The site on this BON domain-containing protein from Pyxidicoccus posed a mixed chemical problem: positively charged arginines lay among nonpolar side chains, across strands, loops and a helix. The binder was an antibody Fv. All structures and binding outcomes here were computed predictions, not measurements.

Target: MLPQHRVGRLRQLLATDPRTNLLDVQLRITGNRVFIAGRVESDSLRAAVEQVVREALPPEMQVVNNLSVTAYVP

Starting design: VH: EVQLEESGPELVKPGASVKISCKASGYTYTDADMNWLRQKPGQGLEWIGWVFASFTIYNEKFKDKATLTADTSSSIVYMHLSSLTSDDNAVYFCTRNDQETNKYYWGEGTLLTVSS VL: DILMTQTPLSLPVSLGDQASISCRSSQSVVDSDGDDNLEWYLQKPGQSPTLLIYKASNRASGVPDRFSGSGSGTDFTLKISRVEAEDLGVYYCFQEGDDVYTFGAGTKLEVK

Here is the predicted structure of the unmutated complex.
Amino acid sequence: MLPQHRVGRLRQLLATDPRTNLLDVQLRITGNRVFIAGRVESDSLRAAVEQVVREALPPEMQVVNNLSVTAYVP
Amino acid sequence: EVQLEESGPELVKPGASVKISCKASGYTYTDADMNWLRQKPGQGLEWIGWVFASFTIYNEKFKDKATLTADTSSSIVYMHLSSLTSDDNAVYFCTRNDQETNKYYWGEGTLLTVSS
Amino acid sequence: DILMTQTPLSLPVSLGDQASISCRSSQSVVDSDGDDNLEWYLQKPGQSPTLLIYKASNRASGVPDRFSGSGSGTDFTLKISRVEAEDLGVYYCFQEGDDVYTFGAGTKLEVK
């Protein structure tokens, strides 16, 4: 896959990694920070998303995780 | 196609505050990140800041002037400008750079006039 | 903050001439992917700015081939091979290579 869309690559990774398997996570990169937003069903899933993203980034990039945890996922 | 619709012109007195809105339409899109810019009459463009969900980044020049917020349920982004003076006379633009598509969108601009 | 210096500030031309506008940043605008986060905008009189070039050298959709962007790191150039009347206006470079974004002061392209 061409690297011209790092956000798209991260979204694809979150969709395919067995720890996350998510399609609806919002991502934005500015400077050296990756901002994550959206809703997930548990604290463990929130942590898994951050871990998957962090593993895919160069060490100088920071992950800013704003995923909210909801007790009910419709 | 995404469109950015800004709130209409504002005429306010010195010392007042104003809240300018930018609504994104073309709802197949996830929550908008949004930039705010200004352009004083006959002058260049200045970047004010950026908002994405609850995250904000400000140009240091505008940290005490502008507050950016987002209403993700309605796809509306707001810019609150405080303690207005004639130095704040400008057209204010909202813009979006979609990092997944490399498409760029601009609002039509909101004219703010601070009159004595 | 990254300072963006545009030269010239005013560029009078005859229609049909080549035009060249320079933009220099005080720091590299290269992101972690190796892309130059440098854009060029044209603002025609009475209009909102429109995107011409993104990532230093890529023409935005609908932008004629006579516009080209070049450069990397800190030094960037916008060239117009044959200036047409519709190209008149103010050109801005804009960087988003840092989390605080900045514009150049603008270059007014006008008829001699």

H: and L: mark the binder's heavy and light chains, and unprefixed residues belong to the target. Numbering is sequential along each chain.

## Variant 1

H:Gln99 to Met with H:Asn102 to Leu underperformed the starting design in predicted binding. The CDR-H3 glutamine had hydrogen-bonded to the Ile29 backbone, which a methionine side chain cannot do, while H:Asn102 had no stable contact. No reliable pose emerged, so the cause remained uncertain.

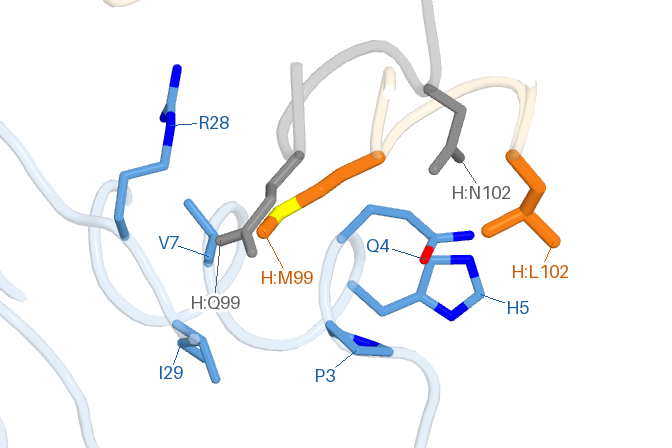
H:Gln99 to Met and H:Asn102 to Leu near Val7, Arg28 and Ile29, with old side chains gray, new ones orange and target residues blue. In every panel, a dashed line is a polar contact in that particular model; the text counts only contacts that most of the models share.

## Variant 2

The variant with H:Glu100 to Met and L:Asp33 to Met showed better predicted binding and became the best design so far. These positions gave up salt bridges to Arg11 and Arg6, respectively. H:Met100 lay against Val7, Gly8 and Arg11 on the helix, while L:Met33 in CDR-L1 reached Arg6, Pro58 and Met61. L:Asp35 now paired with Arg6, so the light chain may have gained nonpolar contact at little electrostatic cost.

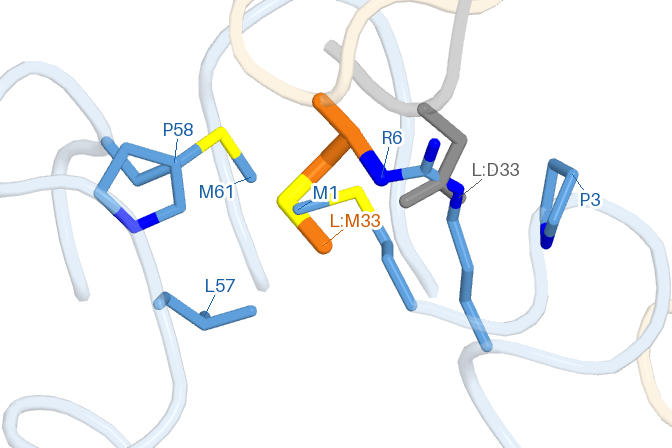
L:Asp33 to Met beside Arg6, Pro58 and Met61.

## Variant 3

With H:Thr30 to Lys, H:Ala53 to Val and H:Ser54 to Glu, modelled binding surpassed that of variant 2, and all three were carried forward. The lysine formed a salt bridge with Asp24. Valine settled against Gln26 and Ala37, which alanine had only grazed, and glutamate kept the hydrogen bond to Asn66 while adding packing. Any of these could have helped.

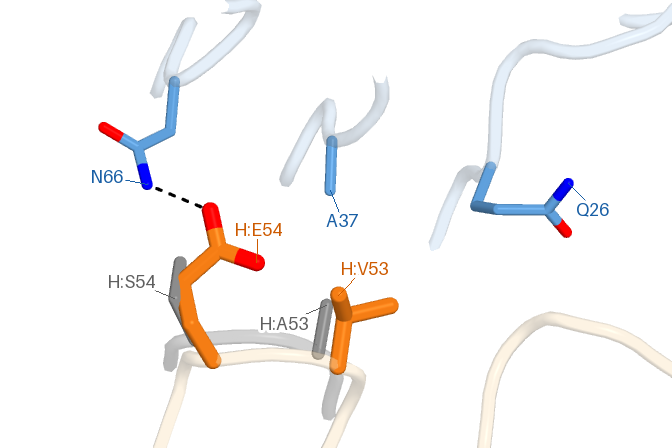
H:Ala53 to Val and H:Ser54 to Glu beside Gln26, Ala37 and Asn66.

## Variant 4

The verdict on L:Gly97 to Asn, L:Asp99 to Phe and L:Tyr101 to Pro was much poorer predicted binding. Phenylalanine met Thr30, Arg33 and Phe35 but forfeited the salt bridge to Arg33, and proline lost the hydrogen bond to Arg28. L:Asn97 remained peripheral. Added packing apparently could not replace these polar contacts of CDR-L3.

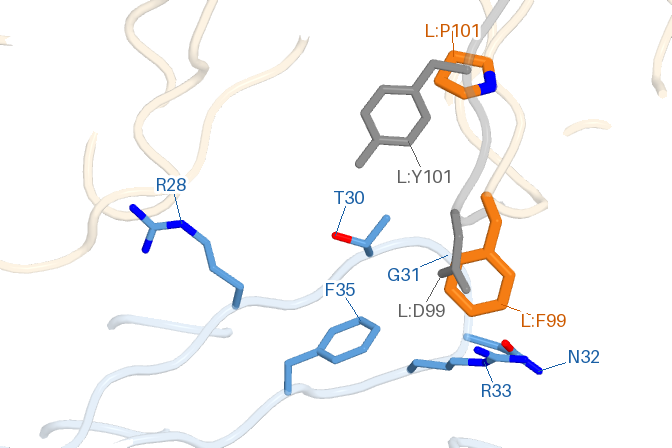
L:Asp99 to Phe and L:Tyr101 to Pro near Arg28, Thr30, Arg33 and Phe35.

## Variant 5

With H:Phe55 to Gly and H:Met100 to Asp, affinity was estimated to be far lower than that of variant 3. The phenylalanine had covered Phe35, Val64 and Asn66 on the strands, and the methionine had lain along the helix. Stripping nonpolar surface from both was plausibly costly, but the new pose was too uncertain to interpret.

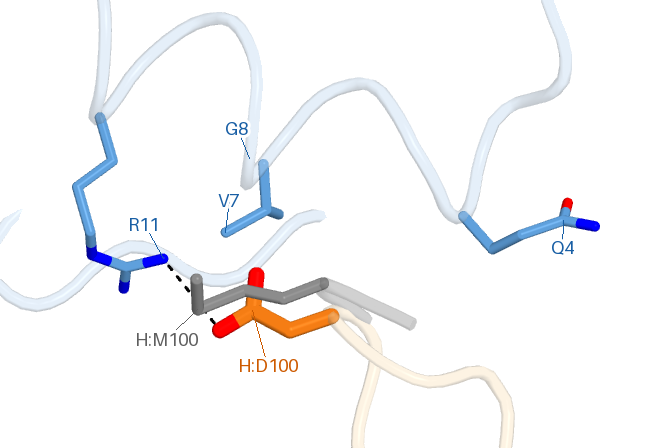
H:Met100 to Asp near Val7, Gly8 and Arg11.

## Variant 6

With L:Met33 to Arg and L:Glu96 to Asn, the modelled complex weakened. Arginine still reached Pro58 and Met61, but lost the backbone hydrogen bond to Arg6 and brought a positive charge near it, suggesting repulsion. L:Asn96, like the glutamate before it, hardly met the target.

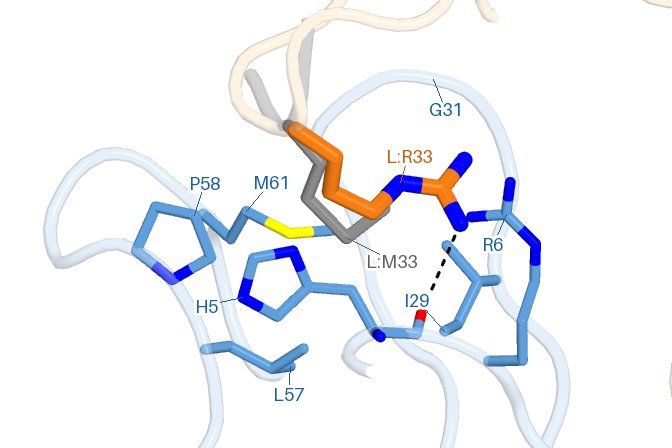
L:Met33 to Arg among His5, Arg6, Pro58 and Met61.

## Variant 7

H:Trp50 to Phe with L:Ser32 to Asp greatly underperformed the best design so far in predicted binding. The smaller ring kept Thr30 but lost Arg28 and Phe35. Aspartate exchanged serine's hydrogen bonds to Asn32 for salt bridges to Arg6 and Arg9, and the pose shifted. The new charge pairs seemingly did not repay those losses.

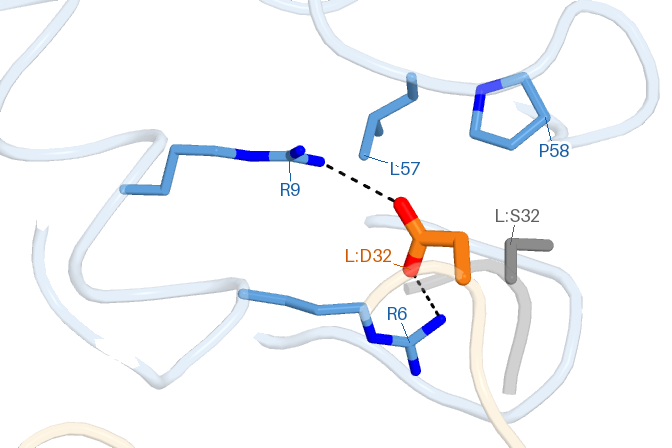
L:Ser32 to Asp near Arg6, Arg9 and Pro58, with the old binder overlaid on the new pose.

## Variant 8

The variant with H:Val53 to Tyr, H:Glu54 to Ile and L:Lys55 to Met showed much poorer computed binding. Tyrosine kept Ala37 but lost Gln26, perhaps being too bulky, and isoleucine touched Asn66 without the hydrogen bond. Methionine gained packing against Pro3, while L:Tyr101 lost its bond to Arg28.

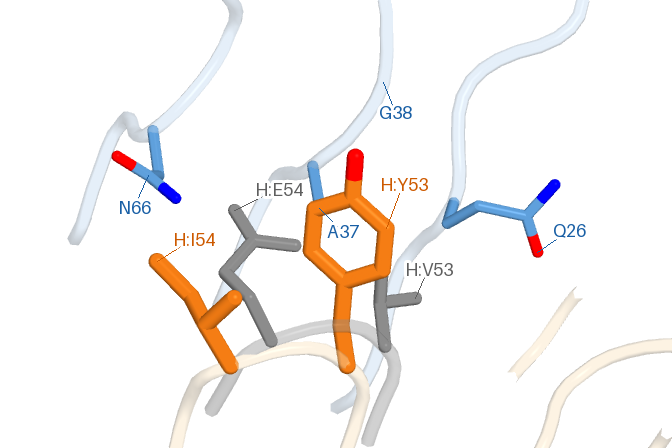
H:Val53 to Tyr and H:Glu54 to Ile beside Gln26, Ala37 and Asn66.

## Variant 9

With H:Asp33 to Glu and L:Met33 to Arg, predicted binding trailed far behind that of variant 3. Glutamate preserved the salt bridge to Arg28, but H:Trp50 lost contact with that arginine, possibly because the longer acid disturbed their arrangement. L:Arg33 lay against His5 and Ile29 instead of Arg6, Pro58 and Met61.

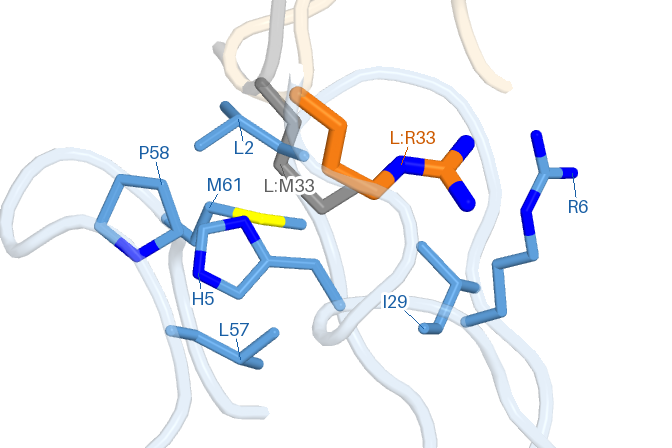
L:Met33 to Arg near His5, Arg6 and Ile29.

## Variant 10

For H:Phe55 to Tyr and L:Asp98 to Gly, the bottom line was much poorer modelled binding. Tyrosine retained Phe35, Val64 and Asn66, and the aspartate had made little contact, so the local changes did not explain the result. Elsewhere, H:Trp50 lost Arg28 and H:Phe52 lost Leu27.

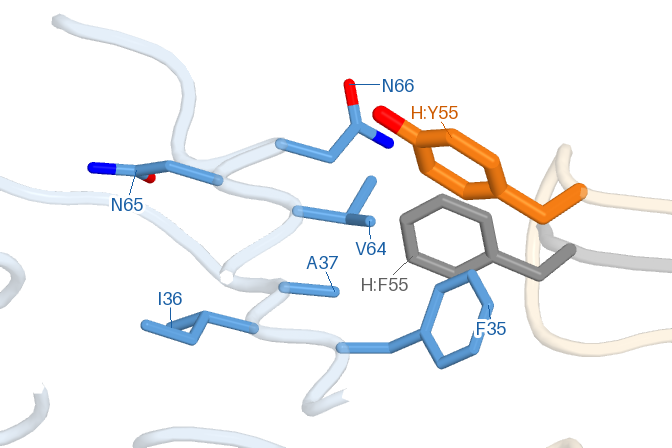
H:Phe55 to Tyr beside Phe35, Val64 and Asn66.

## Variant 11

With L:Lys55 to Met and L:Asp99 to Lys, estimated affinity was lower than that of variant 3. Methionine picked up Leu2 and Pro3, but the charge reversal removed the salt bridge to Arg33, a loss that probably outweighed the added packing.

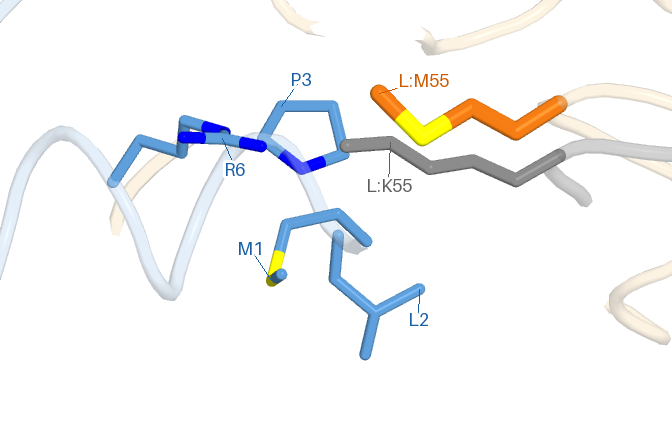
L:Lys55 to Met near Leu2, Pro3 and Arg6.

## Variant 12

With H:Ile57 to Arg and H:Met100 to Glu, the predicted complex strengthened, and this became the best design so far. The restored glutamate paired with Arg11 while still touching Val7. The new arginine rested against Phe35 despite the nearby positive charge of Arg33. L:Asp98 gained a hydrogen bond to Asn32 and a salt bridge to Arg33, which may have eased that repulsion.

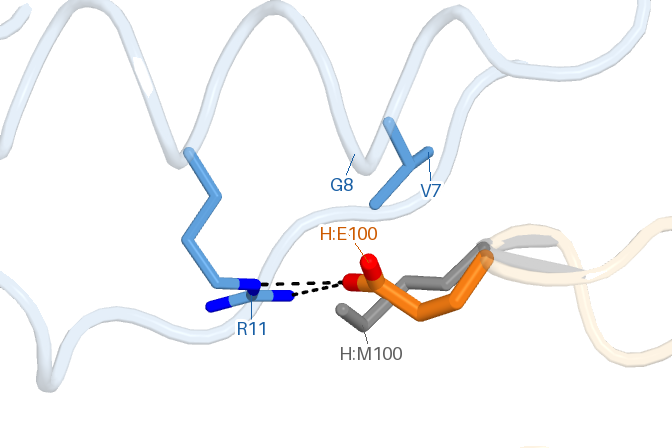
H:Met100 to Glu beside Val7, Gly8 and Arg11.

## Variant 13

H:Arg57 to Ile, H:Asn102 to Asp and L:Met33 to Asp together fell far short of variant 12 in predicted binding. Isoleucine kept Phe35, and H:Asp102 hydrogen-bonded to His5. L:Asp33 paired with Arg6 but left Pro58 and Met61, while L:Ser32 lost its backbone bond to Gly31, suggesting a less settled CDR-L1.

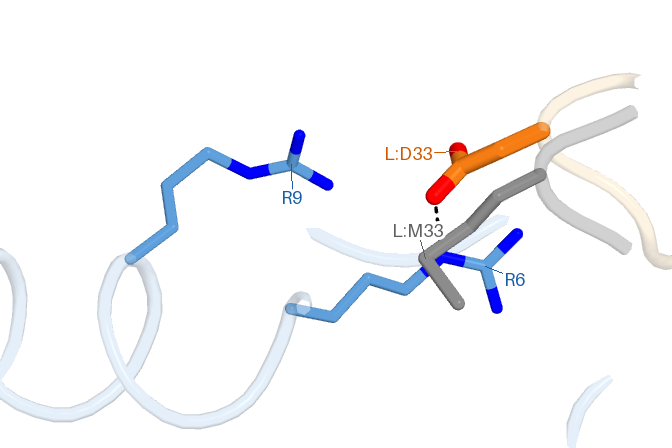
L:Met33 to Asp near Arg6 and Arg9, with the old binder overlaid on the new pose.

## Variant 14

The variant with H:Phe52 to Tyr and L:Asp98 to Tyr showed much poorer predicted binding. H:Tyr52 gained a hydrogen bond to the Leu27 backbone but lost Phe35. L:Tyr98 only brushed Thr30 and Gly31, giving up the acid's bonds to Asn32 and Arg33. Both losses could have mattered.

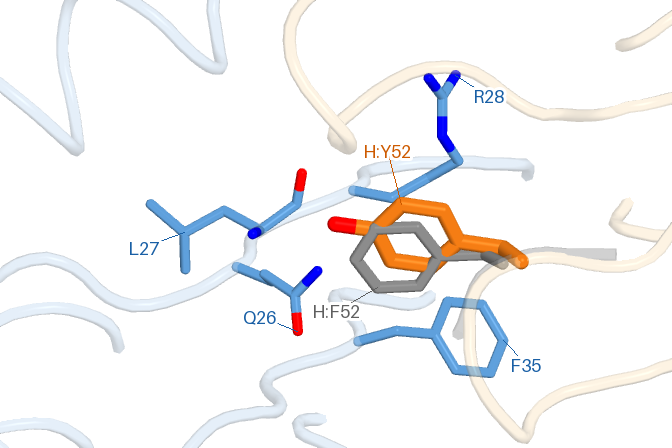
H:Phe52 to Tyr beside Gln26, Leu27, Arg28 and Phe35.

## Variant 15

With H:Phe52 to Tyr and L:Met33 to Ile, computed binding trailed that of variant 12. Tyrosine again traded Phe35 for the Leu27 bond, whereas isoleucine kept methionine's partners. This hinted that the aromatic contact was worth more than the hydrogen bond, although neither replacement was tested alone.

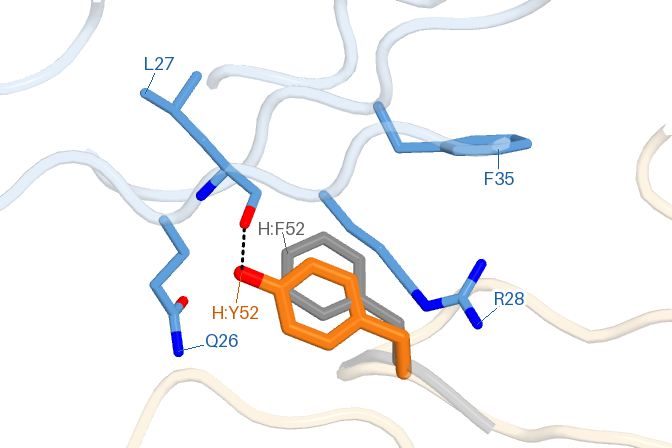
H:Phe52 to Tyr near Leu27, Arg28 and Phe35.

## Variant 16

The verdict on L:Met33 to Asp and L:Tyr101 to His was much poorer expected binding. Aspartate again exchanged Pro58 and Met61 for a salt bridge to Arg6, and neighbouring L:Ser32 lost hydrogen bonds to Gly31 and Asn32. Histidine, perhaps too short, did not keep tyrosine's bond to Arg28.

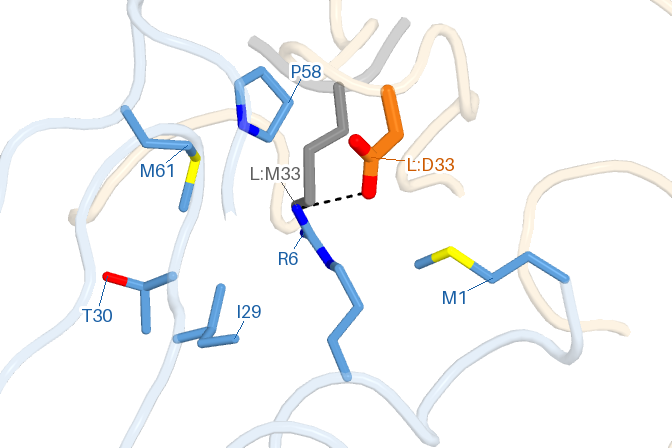
L:Met33 to Asp near Arg6, Pro58 and Met61.

## Variant 17

With H:Glu100 to Asp and L:Met33 to Asp, affinity was estimated to be far below that of variant 12. The shorter H:Asp100 still paired with Arg11 but lost Val7. L:Asp33 paired with Arg6 as L:Asp35 let go of it, so contact with Pro58 and Met61 was apparently surrendered for no net gain in charge pairing.

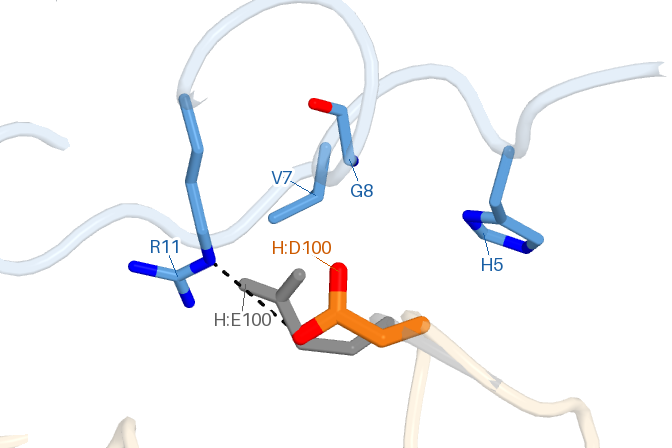
H:Glu100 to Asp beside Val7 and Arg11.

## Final design

Variant 12 was the best overall, with predicted binding far better than at the start. It carried H:Thr30 to Lys, H:Ala53 to Val, H:Ser54 to Glu, H:Ile57 to Arg and L:Asp33 to Met, and its interface was modelled with confidence.

Final sequence: VH: EVQLEESGPELVKPGASVKISCKASGYTYKDADMNWLRQKPGQGLEWIGWVFVEFTRYNEKFKDKATLTADTSSSIVYMHLSSLTSDDNAVYFCTRNDQETNKYYWGEGTLLTVSS VL: DILMTQTPLSLPVSLGDQASISCRSSQSVVDSMGDDNLEWYLQKPGQSPTLLIYKASNRASGVPDRFSGSGSGTDFTLKISRVEAEDLGVYYCFQEGDDVYTFGAGTKLEVK

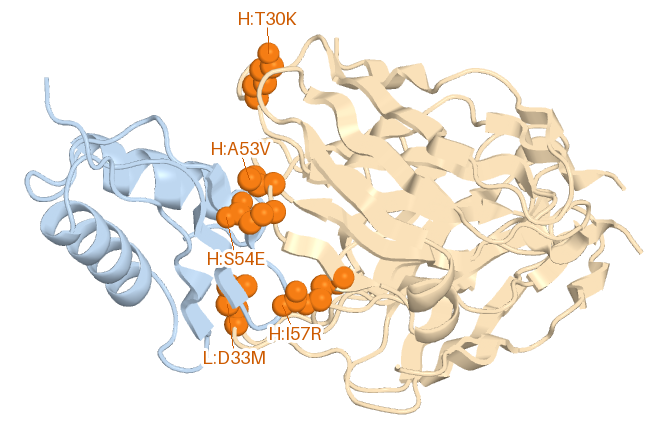
The whole final complex, with the target pale blue, the binder pale orange and side chains that differ from the start as orange spheres.

## What the predictions favored

Replacements always came in groups, so preferences at single positions remained inferences. Over the strands, the predictions favored aromatic H:Trp50, H:Phe52 and H:Phe55 around Phe35, compact H:Val53 against Gln26 and Ala37, and a hydrogen-bonding partner for Asn66, such as H:Glu54.

They favored well-placed acids for the arginines: H:Asp33 for Arg28, H:Glu100 for Arg11, L:Asp35 for Arg6, and L:Asp98 and L:Asp99 for Arg33. Polar H:Gln99, L:Ser32 and L:Tyr101 supplied hydrogen bonds. Beside Pro58 and Met61, however, they favored flexible, nonpolar L:Met33 over either charge.

The changes to avoid, by these predictions, were shrinking the heavy chain's aromatic residues or adding hydroxyls to them, removing the CDR-L3 acids, and gaining a salt bridge at the expense of CDR-L1's packing and hydrogen bonds.